Substitutions in a minibinder against a TrpR-like protein

The target was the TrpR-like protein YerC/YecD from Candidatus Doudnabacteria.

Target sequence: MTKLSKNEFYNRKTGIYVEEFWRAVTLLESKDEVRAFFRDILTHTERGMLARRLQIAKLLYLGKEYEEIKKELGVSDGTIGTVSRWLHEAGDGYRIAIERLSSSIKKKKLPKLWERDPAARLLVGSTIYGALQAHKKYKKYRKRKSVSK

Starting binder: NDDETDEERRERIALALARAHNELVEEHDAEIDEAEAADDDGEDGERAEARIDTMRAILDLLKSAIMSLLQ

Folding the sequences together gives this model.
Amino acid sequence: MTKLSKNEFYNRKTGIYVEEFWRAVTLLESKDEVRAFFRDILTHTERGMLARRLQIAKLLYLGKEYEEIKKELGVSDGTIGTVSRWLHEAGDGYRIAIERLSSSIKKKKLPKLWERDPAARLLVGSTIYGALQAHKKYKKYRKRKSVSK
Amino acid sequence: NDDETDEERRERIALALARAHNELVEEHDAEIDEAEAADDDGEDGERAEARIDTMRAILDLLKSAIMSLLQ
């Protein structure tokens, strides 16, 4: 049996520890539990750094320029470049998180049909009005049939 | 369309349903007017009444579908 080198031994144990970390995170059941766990395991500076990375990824996903991101978040070009590289090379983790956050905040990318197509706005508006008028006519018809019996 | 988003598809379908709904409103109103003019309590009158009630049910379903697609 070949002995592991010292580096190989620690790399294997680190992989086991990382897997346990993912398991611990996935067992948390609420925002409060997640906040408590990361407050305990990370320093204040580390939490701030991670939050800024997520914001950088969010702004890059929205198509913001580096200068806008630097001005808004106070981060360096190097930090933005690192996040940009990850977004392009792997990115599934950032994309999933950003899309779920966008759903909960109701981000708007394009104007609604009502706002961008006057003919569609007129058609839907006339449909709503016509539906109300037709319902009133039907209710009067049914009322008259009931009374004349 | 390969380039159509899910939102654009829902909007296209909602507009098509709106047009169908408005056409059925015209038929429904005309059937009510005809039924009231005929004042028929016989078998033909009962069939007309059933047809009017069926059109109402369809109109209500179309309205619900349109509103759901445009949310």
């Amino acid at each position: 049996m070949t002995k592991l080198s010292k580096n190989e031994f620690y790399n294997r144990k680190t992989g086991i520890y990382v897997e346990e970390f993912w398991r611990a995170v996935t067992l948390l059941e609420s925002k409060d539990e997640v906040r408590a766990f990361f407050r305990d395991i990370l320093t204040h500076t580390e939490r701030g750094m991670l939050a800024r990375r997520l914001q950088i990824a969010k702004l890059l996903y929205l198509g913001k320029e580096y200068e806008e991101i630097k001005k808004e978040l106070g981060v360096s070009d190097g930090t933005i470049g690192t996040v940009s590289r990850w977004l392009h090379e792997a990115g599934d983790g950032y994309r999933i998180a950003i899309e779920r956050l966008s759903s909960s905040i109701k981000k708007k990318k394009l104007p609604k049909l009502w706002e961008r197509d006057p003919a569609a706005r007129l058609l839907v508006g006339s449909t709503i009005y016509g539906a109300l008028q037709a319902h009133k006519k039907y209710k009067k018809y049914r009322k008259r049939k009931s009374v004349s019996k | 369309n390969d380039d159509e988003t899910d939102e654009e598809r829902r909007e296209r379908i909602a507009l098509a349903l709106a047009r169908a709904h408005n056409e059925l409103v015209e038929e429904h109103d005309a059937e009510i007017d005809e039924a009231e003019a005929a004042d028929d309590d016989g078998e033909d009158g009962e069939r007309a009444e059933a047809r009017i009630d069926t059109m109402r049910a369809i109109l209500d379903l179309l309205k619900s579908a349109i509103m759901s697609l445009l949310q």

All structures and binding effects described here were computed, and however plausible, they are predictions rather than measurements.

The first round combined R19Q, I66A and L70I in the binder, and predicted binding was weaker. R19 had rested on target L123 and L70 on target V124, while I66 grazed target T127. The variant could not be placed reliably, so the cause stayed unclear, and the starting binder remained the parent sequence.

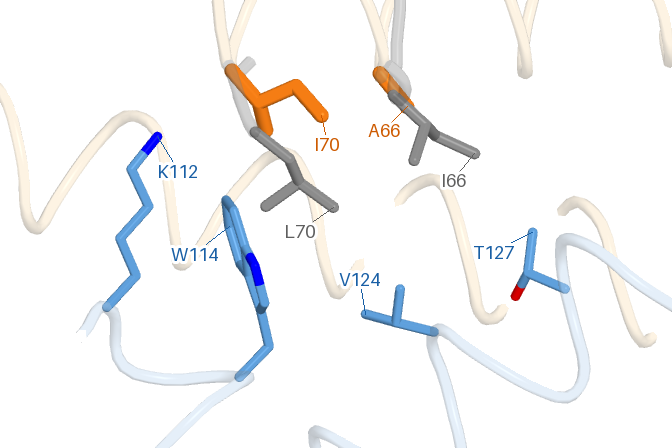
L70I and I66A near target K112, W114, V124 and T127, with old side chains gray, new ones orange and target residues blue. Here and below, any dashes link polar atoms that lie close in one sampled model; a bond that most other predictions lack is treated as absent in the text.

D41E left the prediction essentially unchanged and was not kept. This binder loop residue brushed target K145 as aspartate and target S148 as glutamate, probably too lightly to matter.

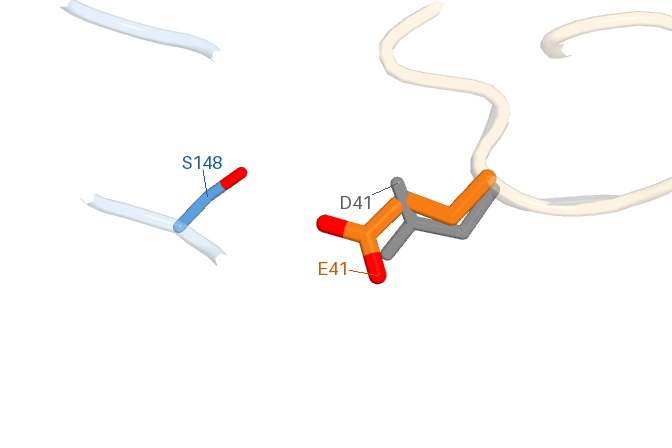
D41E beside target S148, with the old binder laid onto the new pose.

With E8D, A18V and D53S, the binder came out far behind in the prediction. A18 had sat against target L123 and T127, where a branched valine may not fit, and serine might not reach target Y138, the hydrogen-bond partner of D53. E8 had only skimmed target R116. No dependable complex emerged to check either idea.

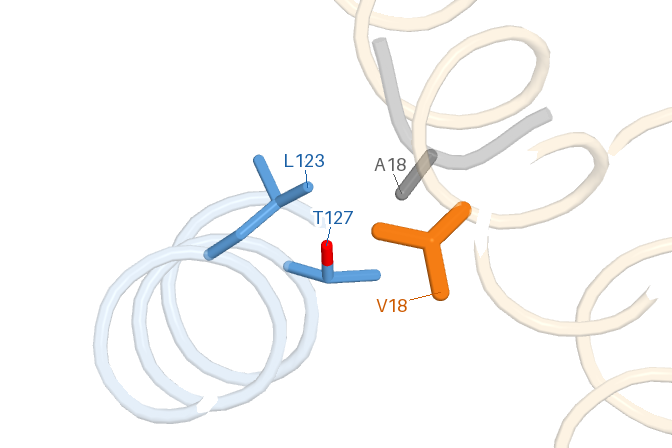
A18V beside target L123 and T127.

L15E alone made predicted binding much weaker. The leucine, on the binder's first helix, had lain against target L113, A120 and L123. The variant found no convincing placement, plausibly because a carboxylate is costly to bury among nonpolar side chains.

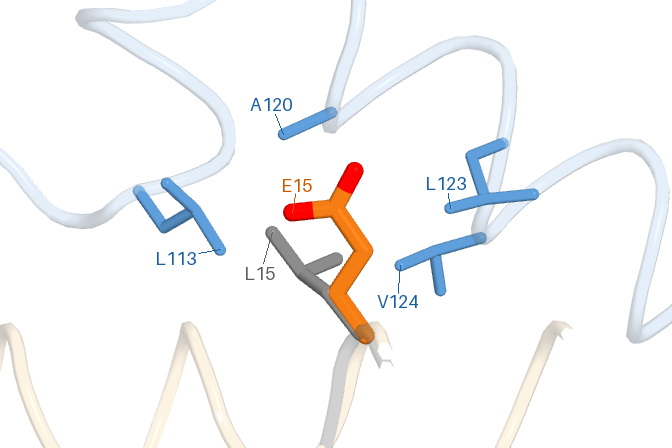
L15E laid onto the earlier pose, near target L113, A120, L123 and V124.

E49M and Q56 in place of R56 (R56Q) came out ahead in the prediction and together entered the parent sequence. On the second helix, M49 gave up a salt bridge to target R142 but lay along target Y141, R142 and K145, whose ring and long aliphatic stems can suit methionine. Q56 kept contact with target Y138 and let go of H135. Binder D29 also gained a salt bridge to target K137. Neither substitution could be credited alone.

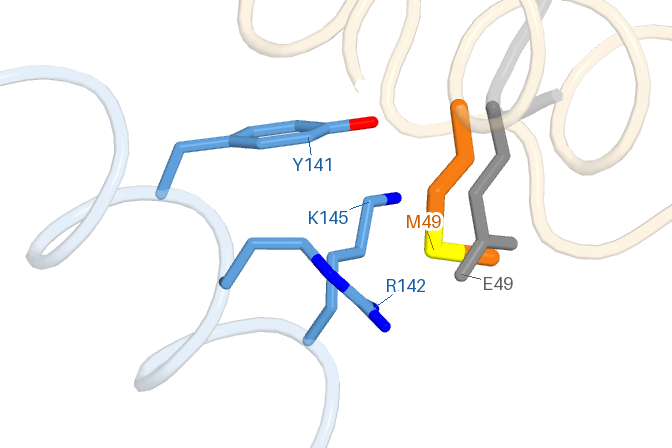
E49M with target Y141, R142 and K145.

Predicted binding was stronger with K63Y, which was carried forward. The lysine had leaned only on target A131, whereas the tyrosine also covered T127 and I128. A broad ring on this largely nonpolar surface apparently outweighed losses elsewhere, including the salt bridge from binder E11 to target R116.

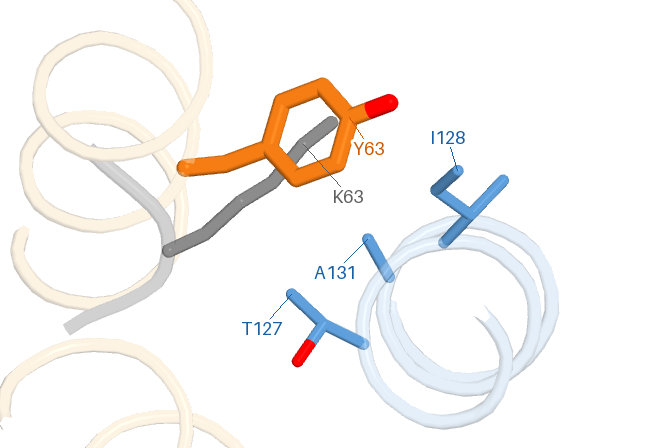
K63Y with target T127, I128 and A131.

A18G, L59Q and Y63T put the design far behind in the prediction, with no trustworthy pose. Threonine removed the ring just gained, and glycine removed the methyl group facing target L123 while perhaps loosening the helix. L59 had made only glancing contact with target A134. Their separate costs were unresolved.

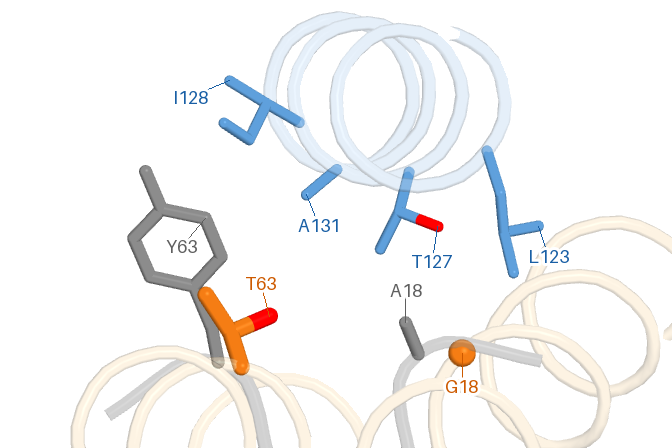
Y63T and A18G near target L123, T127, I128 and A131.

The next round brought R19K, H28R and Q71M, and weaker predicted binding. R28 added a hydrogen bond to the backbone of target A134, but K19 largely withdrew from target L123, and binder D29 lost its salt bridge to target K137. Those losses may have outweighed the gain. M71, like the glutamine, scarcely reached target K112.

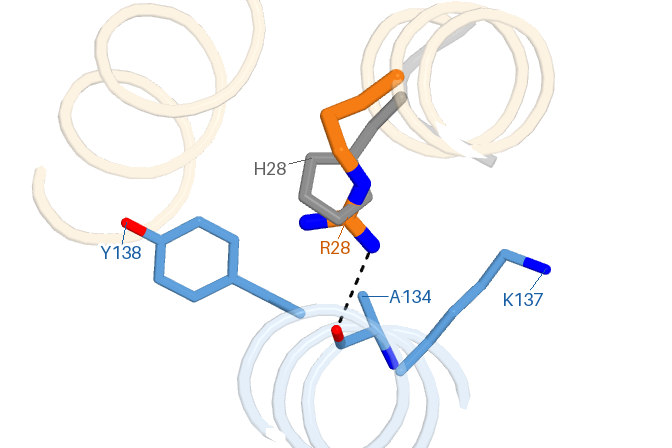
H28R near target A134, K137 and Y138, with the old binder laid onto the new pose.

E11N, L15F and H28Q strengthened predicted binding, and all joined the parent sequence. F15 kept the leucine's contacts with target A120 and L123 and added W114, a natural partner for an aromatic ring. N11 and Q28 touched the target more lightly than their predecessors, while binder E7 gained a hydrogen bond to the backbone of target L113. The phenylalanine was an appealing explanation, but it was not tested alone.

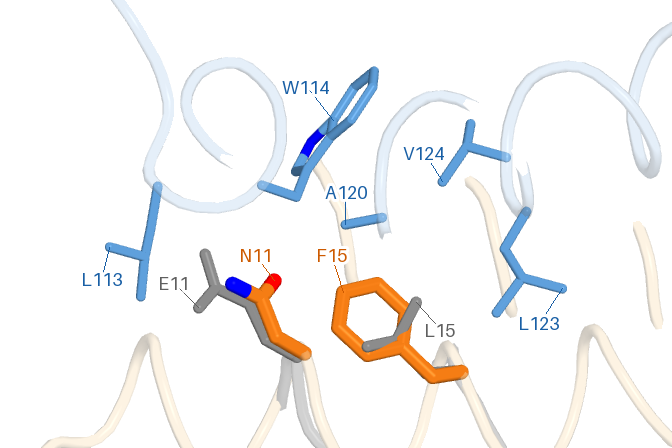
L15F and E11N near target L113, W114, A120 and L123, with the old binder laid onto the new pose.

The pair I52V and L70Y fell far behind in the prediction. V52 still met target Y138 and Y141. Y70 spread onto target A120 and L123 but lost the leucine's backbone hydrogen bond to target W114. Binder F15 also parted from W114, and binder E7 from target L113, suggesting that the larger ring disturbed this end of the interface.

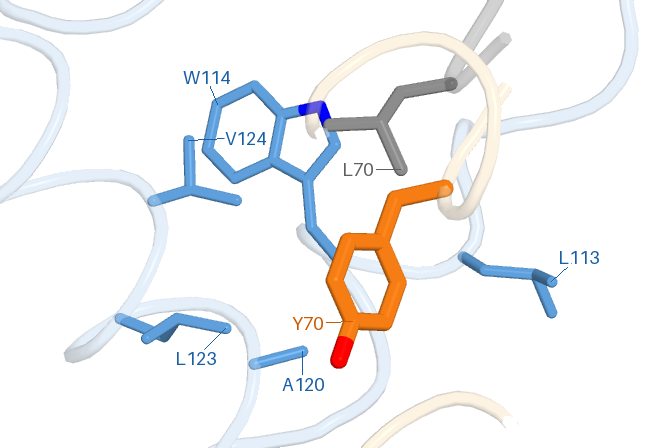
L70Y among target W114, A120, L123 and V124.

Predicted binding was much weaker after E7K, N22D and V25A. K7 lost hold of target L113, D22 kept the hydrogen bond to target T127 but not that to S126, and A25 hardly reached target A134. Each thinned the first helix's contacts, so all may have contributed.

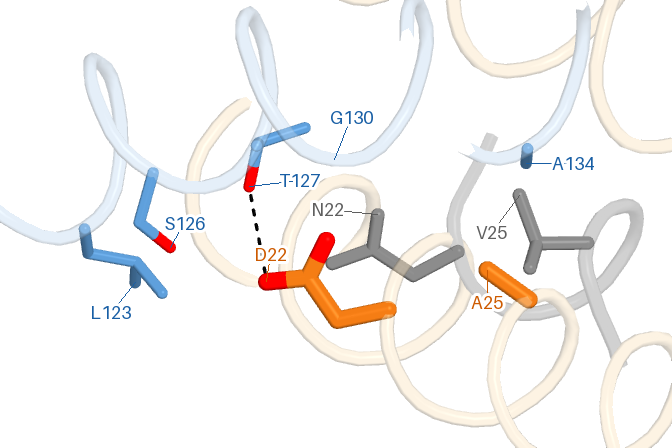
N22D and V25A near target S126, T127 and A134.

F15W, E36K and M49Q came out far behind in the prediction. W15 shifted from target W114 and A120 toward A119, retaining L123. K36 replaced a salt bridge to target R144 with a like charge. Q49 hydrogen-bonded to target R142 but left Y141 and K145. The damage could have come from either end of the interface.

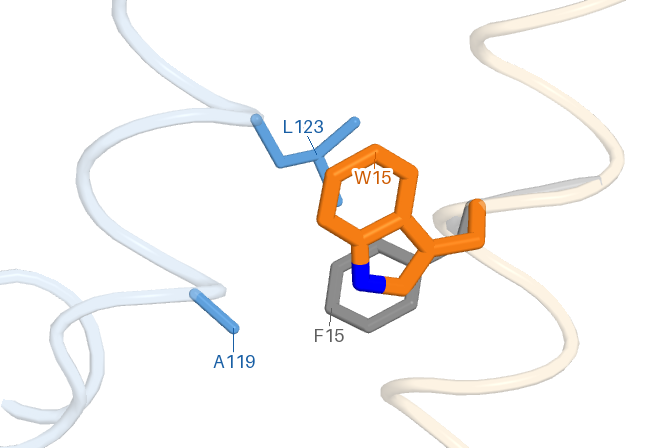
F15W near target A119 and L123, with the old binder laid onto the new pose.

Combining D40A with I52F greatly weakened predicted binding. D40, in the loop, had merely brushed target K145, whereas I52 had nestled against target Y138 and Y141. Crowding by the rigid phenylalanine seemed the likelier cause, though there was no reliable complex to confirm it.

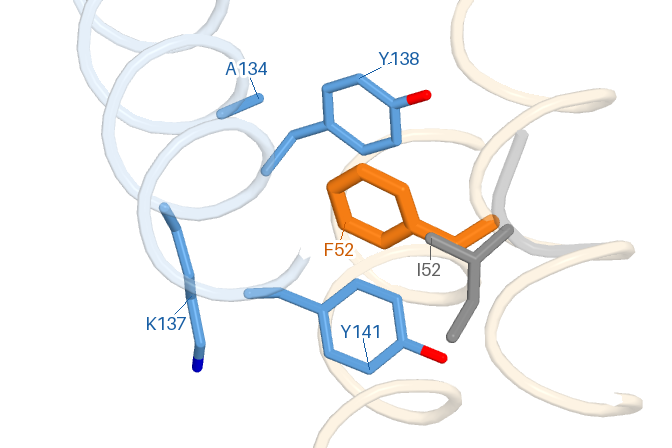
I52F laid onto the earlier pose, near target Y138 and Y141.

A round of M49F, L70F and Q71N ended far behind in the prediction. F49 retained the methionine's partners, and N71 traded target E65 and Y66 for a hydrogen bond to K112. F70 lost the backbone hydrogen bond to target W114, while binder F15 and E7 again separated from target W114 and L113, respectively. The resemblance to L70Y suggested that a ring fits poorly here.

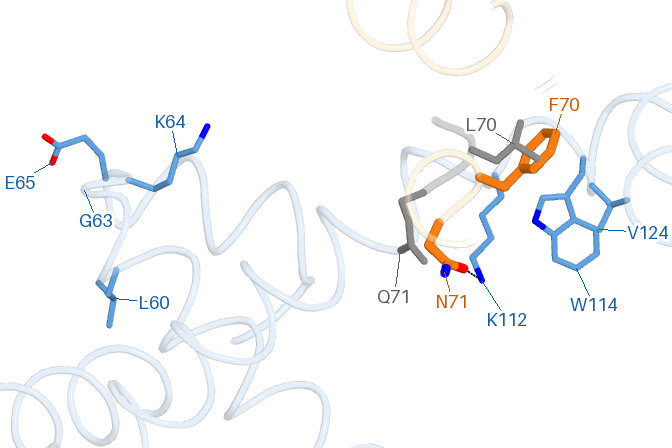
L70F and Q71N near target E65, K112, W114 and V124.

N22T, Q28N and A48V gave much weaker predicted binding. None of the new residues held a stable contact. Q28 and A48 had been marginal already, so suspicion fell on the loss of N22's hydrogen bonds to target S126 and T127. Binder R19 also slipped off target L123.

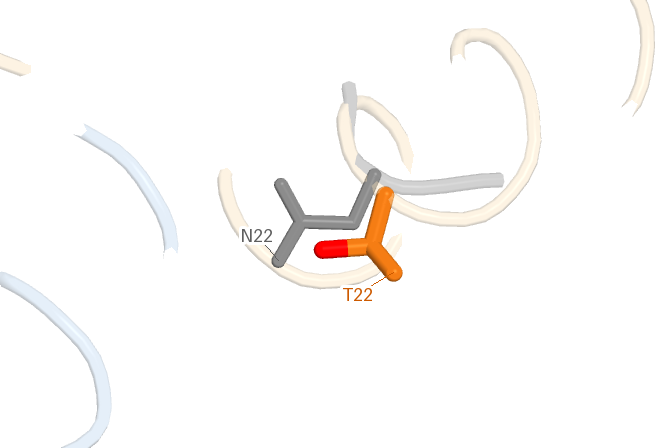
N22T, with the old binder laid onto the new pose and no target residue close enough to draw.

With N22Q, M49E and Q56M, the design dropped far behind in the prediction. Q22 kept an amide yet lost the hydrogen bonds to target S126 and T127, implying that length matters. E49 regained its salt bridge to target R142 at the expense of contact with Y141 and K145. M56 reached target H135 as well as Y138, without rescuing the combination.

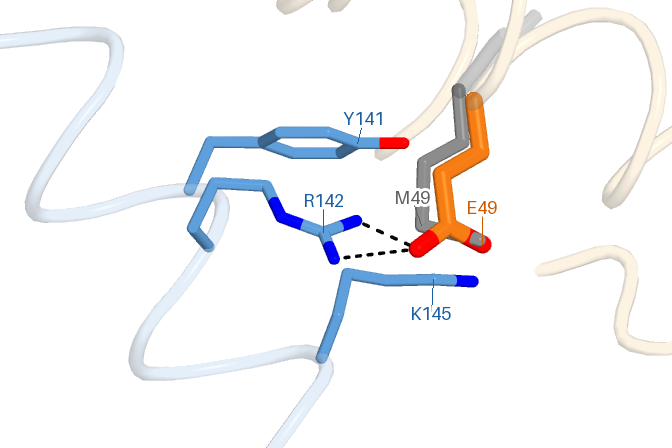
M49E with target Y141, R142 and K145.

Q56M returned alongside L59F, and predicted binding was weaker. M56 again added target H135, F59 settled on target A131, A134 and H135, and binder D60 gained a hydrogen bond to that histidine. These richer contacts did not explain the result.

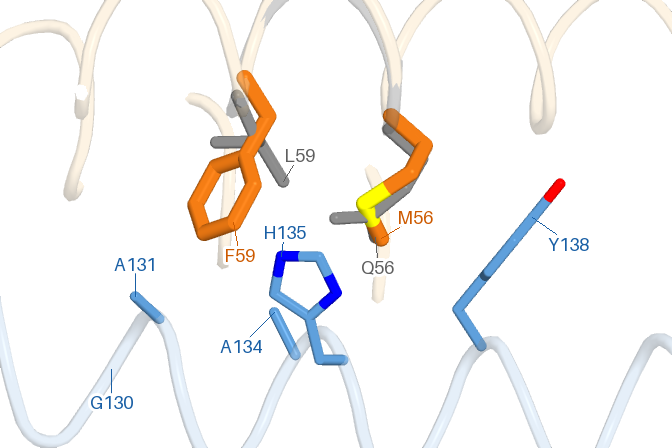
Q56M and L59F near target A131, A134, H135 and Y138.

M67V with Q71Y came out about level in the prediction, and the parent sequence stood. V67 gave up the methionine's contacts with target Y66 and I128, while Y71 moved from target E65 and Y66 onto W114. The new aromatic contact may have offset the losses.

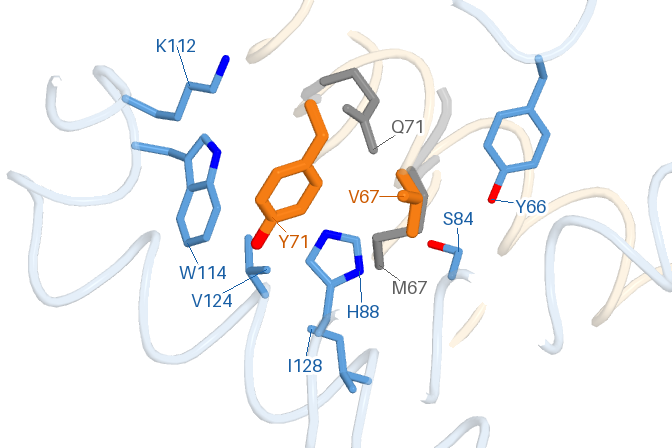
Q71Y and M67V near target Y66, W114 and I128.

I32W weakened predicted binding. The tryptophan kept target K137 and Y141 and added Y138, but binder V25 came off target A134, binder D29 stopped resting against target K137, and binder D33 lost its salt bridge to that lysine. The bulky ring probably displaced its neighbours.

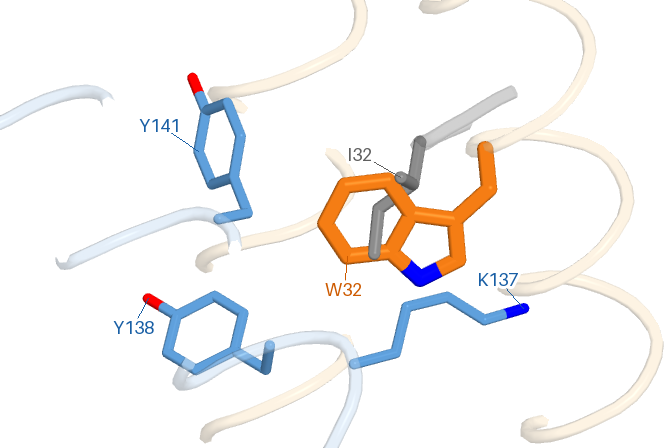
I32W with target K137, Y138 and Y141.

The best design overall carried E11N, L15F, H28Q, E49M, R56Q and K63Y, and its predicted binding was far stronger than the starting binder's, with a confidently modelled interface.

Final binder: NDDETDEERRNRIAFALARAHNELVEEQDAEIDEAEAADDDGEDGERAMARIDTMQAILDLLYSAIMSLLQ

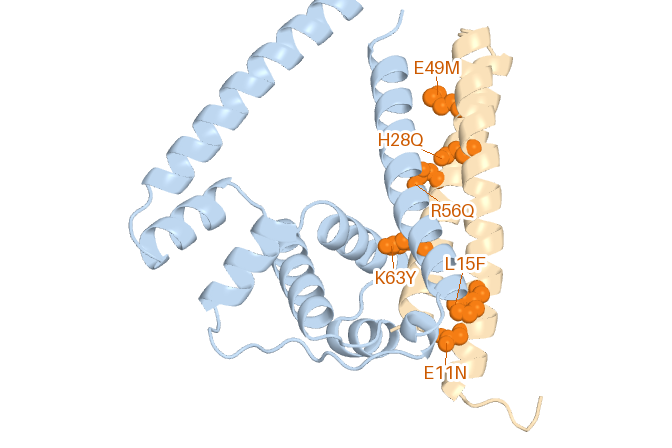
The final complex, with the target pale blue, the binder pale orange and side chains that differ from the start as orange spheres.

The predictions favored a binder with closely fitted nonpolar side chains along both helices. At one end, that meant phenylalanine at binder position 15 against target W114, A120 and L123, leucine at 70 against target W114 and V124, and a small alanine at 18. In the middle, it meant tyrosine at 63 over target I128 and A131, the only gain traced to a single substitution. At the other end, it meant isoleucines at 32 and 52 and methionine at 49 around target Y141.

The favored polar contacts ran from binder N22 to target S126 and T127, from binder E7 to the backbone of target L113, and from the binder's acidic D29, D33 and E36 to target K137 and R144. The predictions argued directly against glutamate at 15 and tryptophan at 32. Less certainly, since the substitutions came in groups, they argued against rings at 52 or 70, replacing N22 and reversing the charge at 36. Added bulk was worth having only where the neighbouring contacts could largely accommodate it.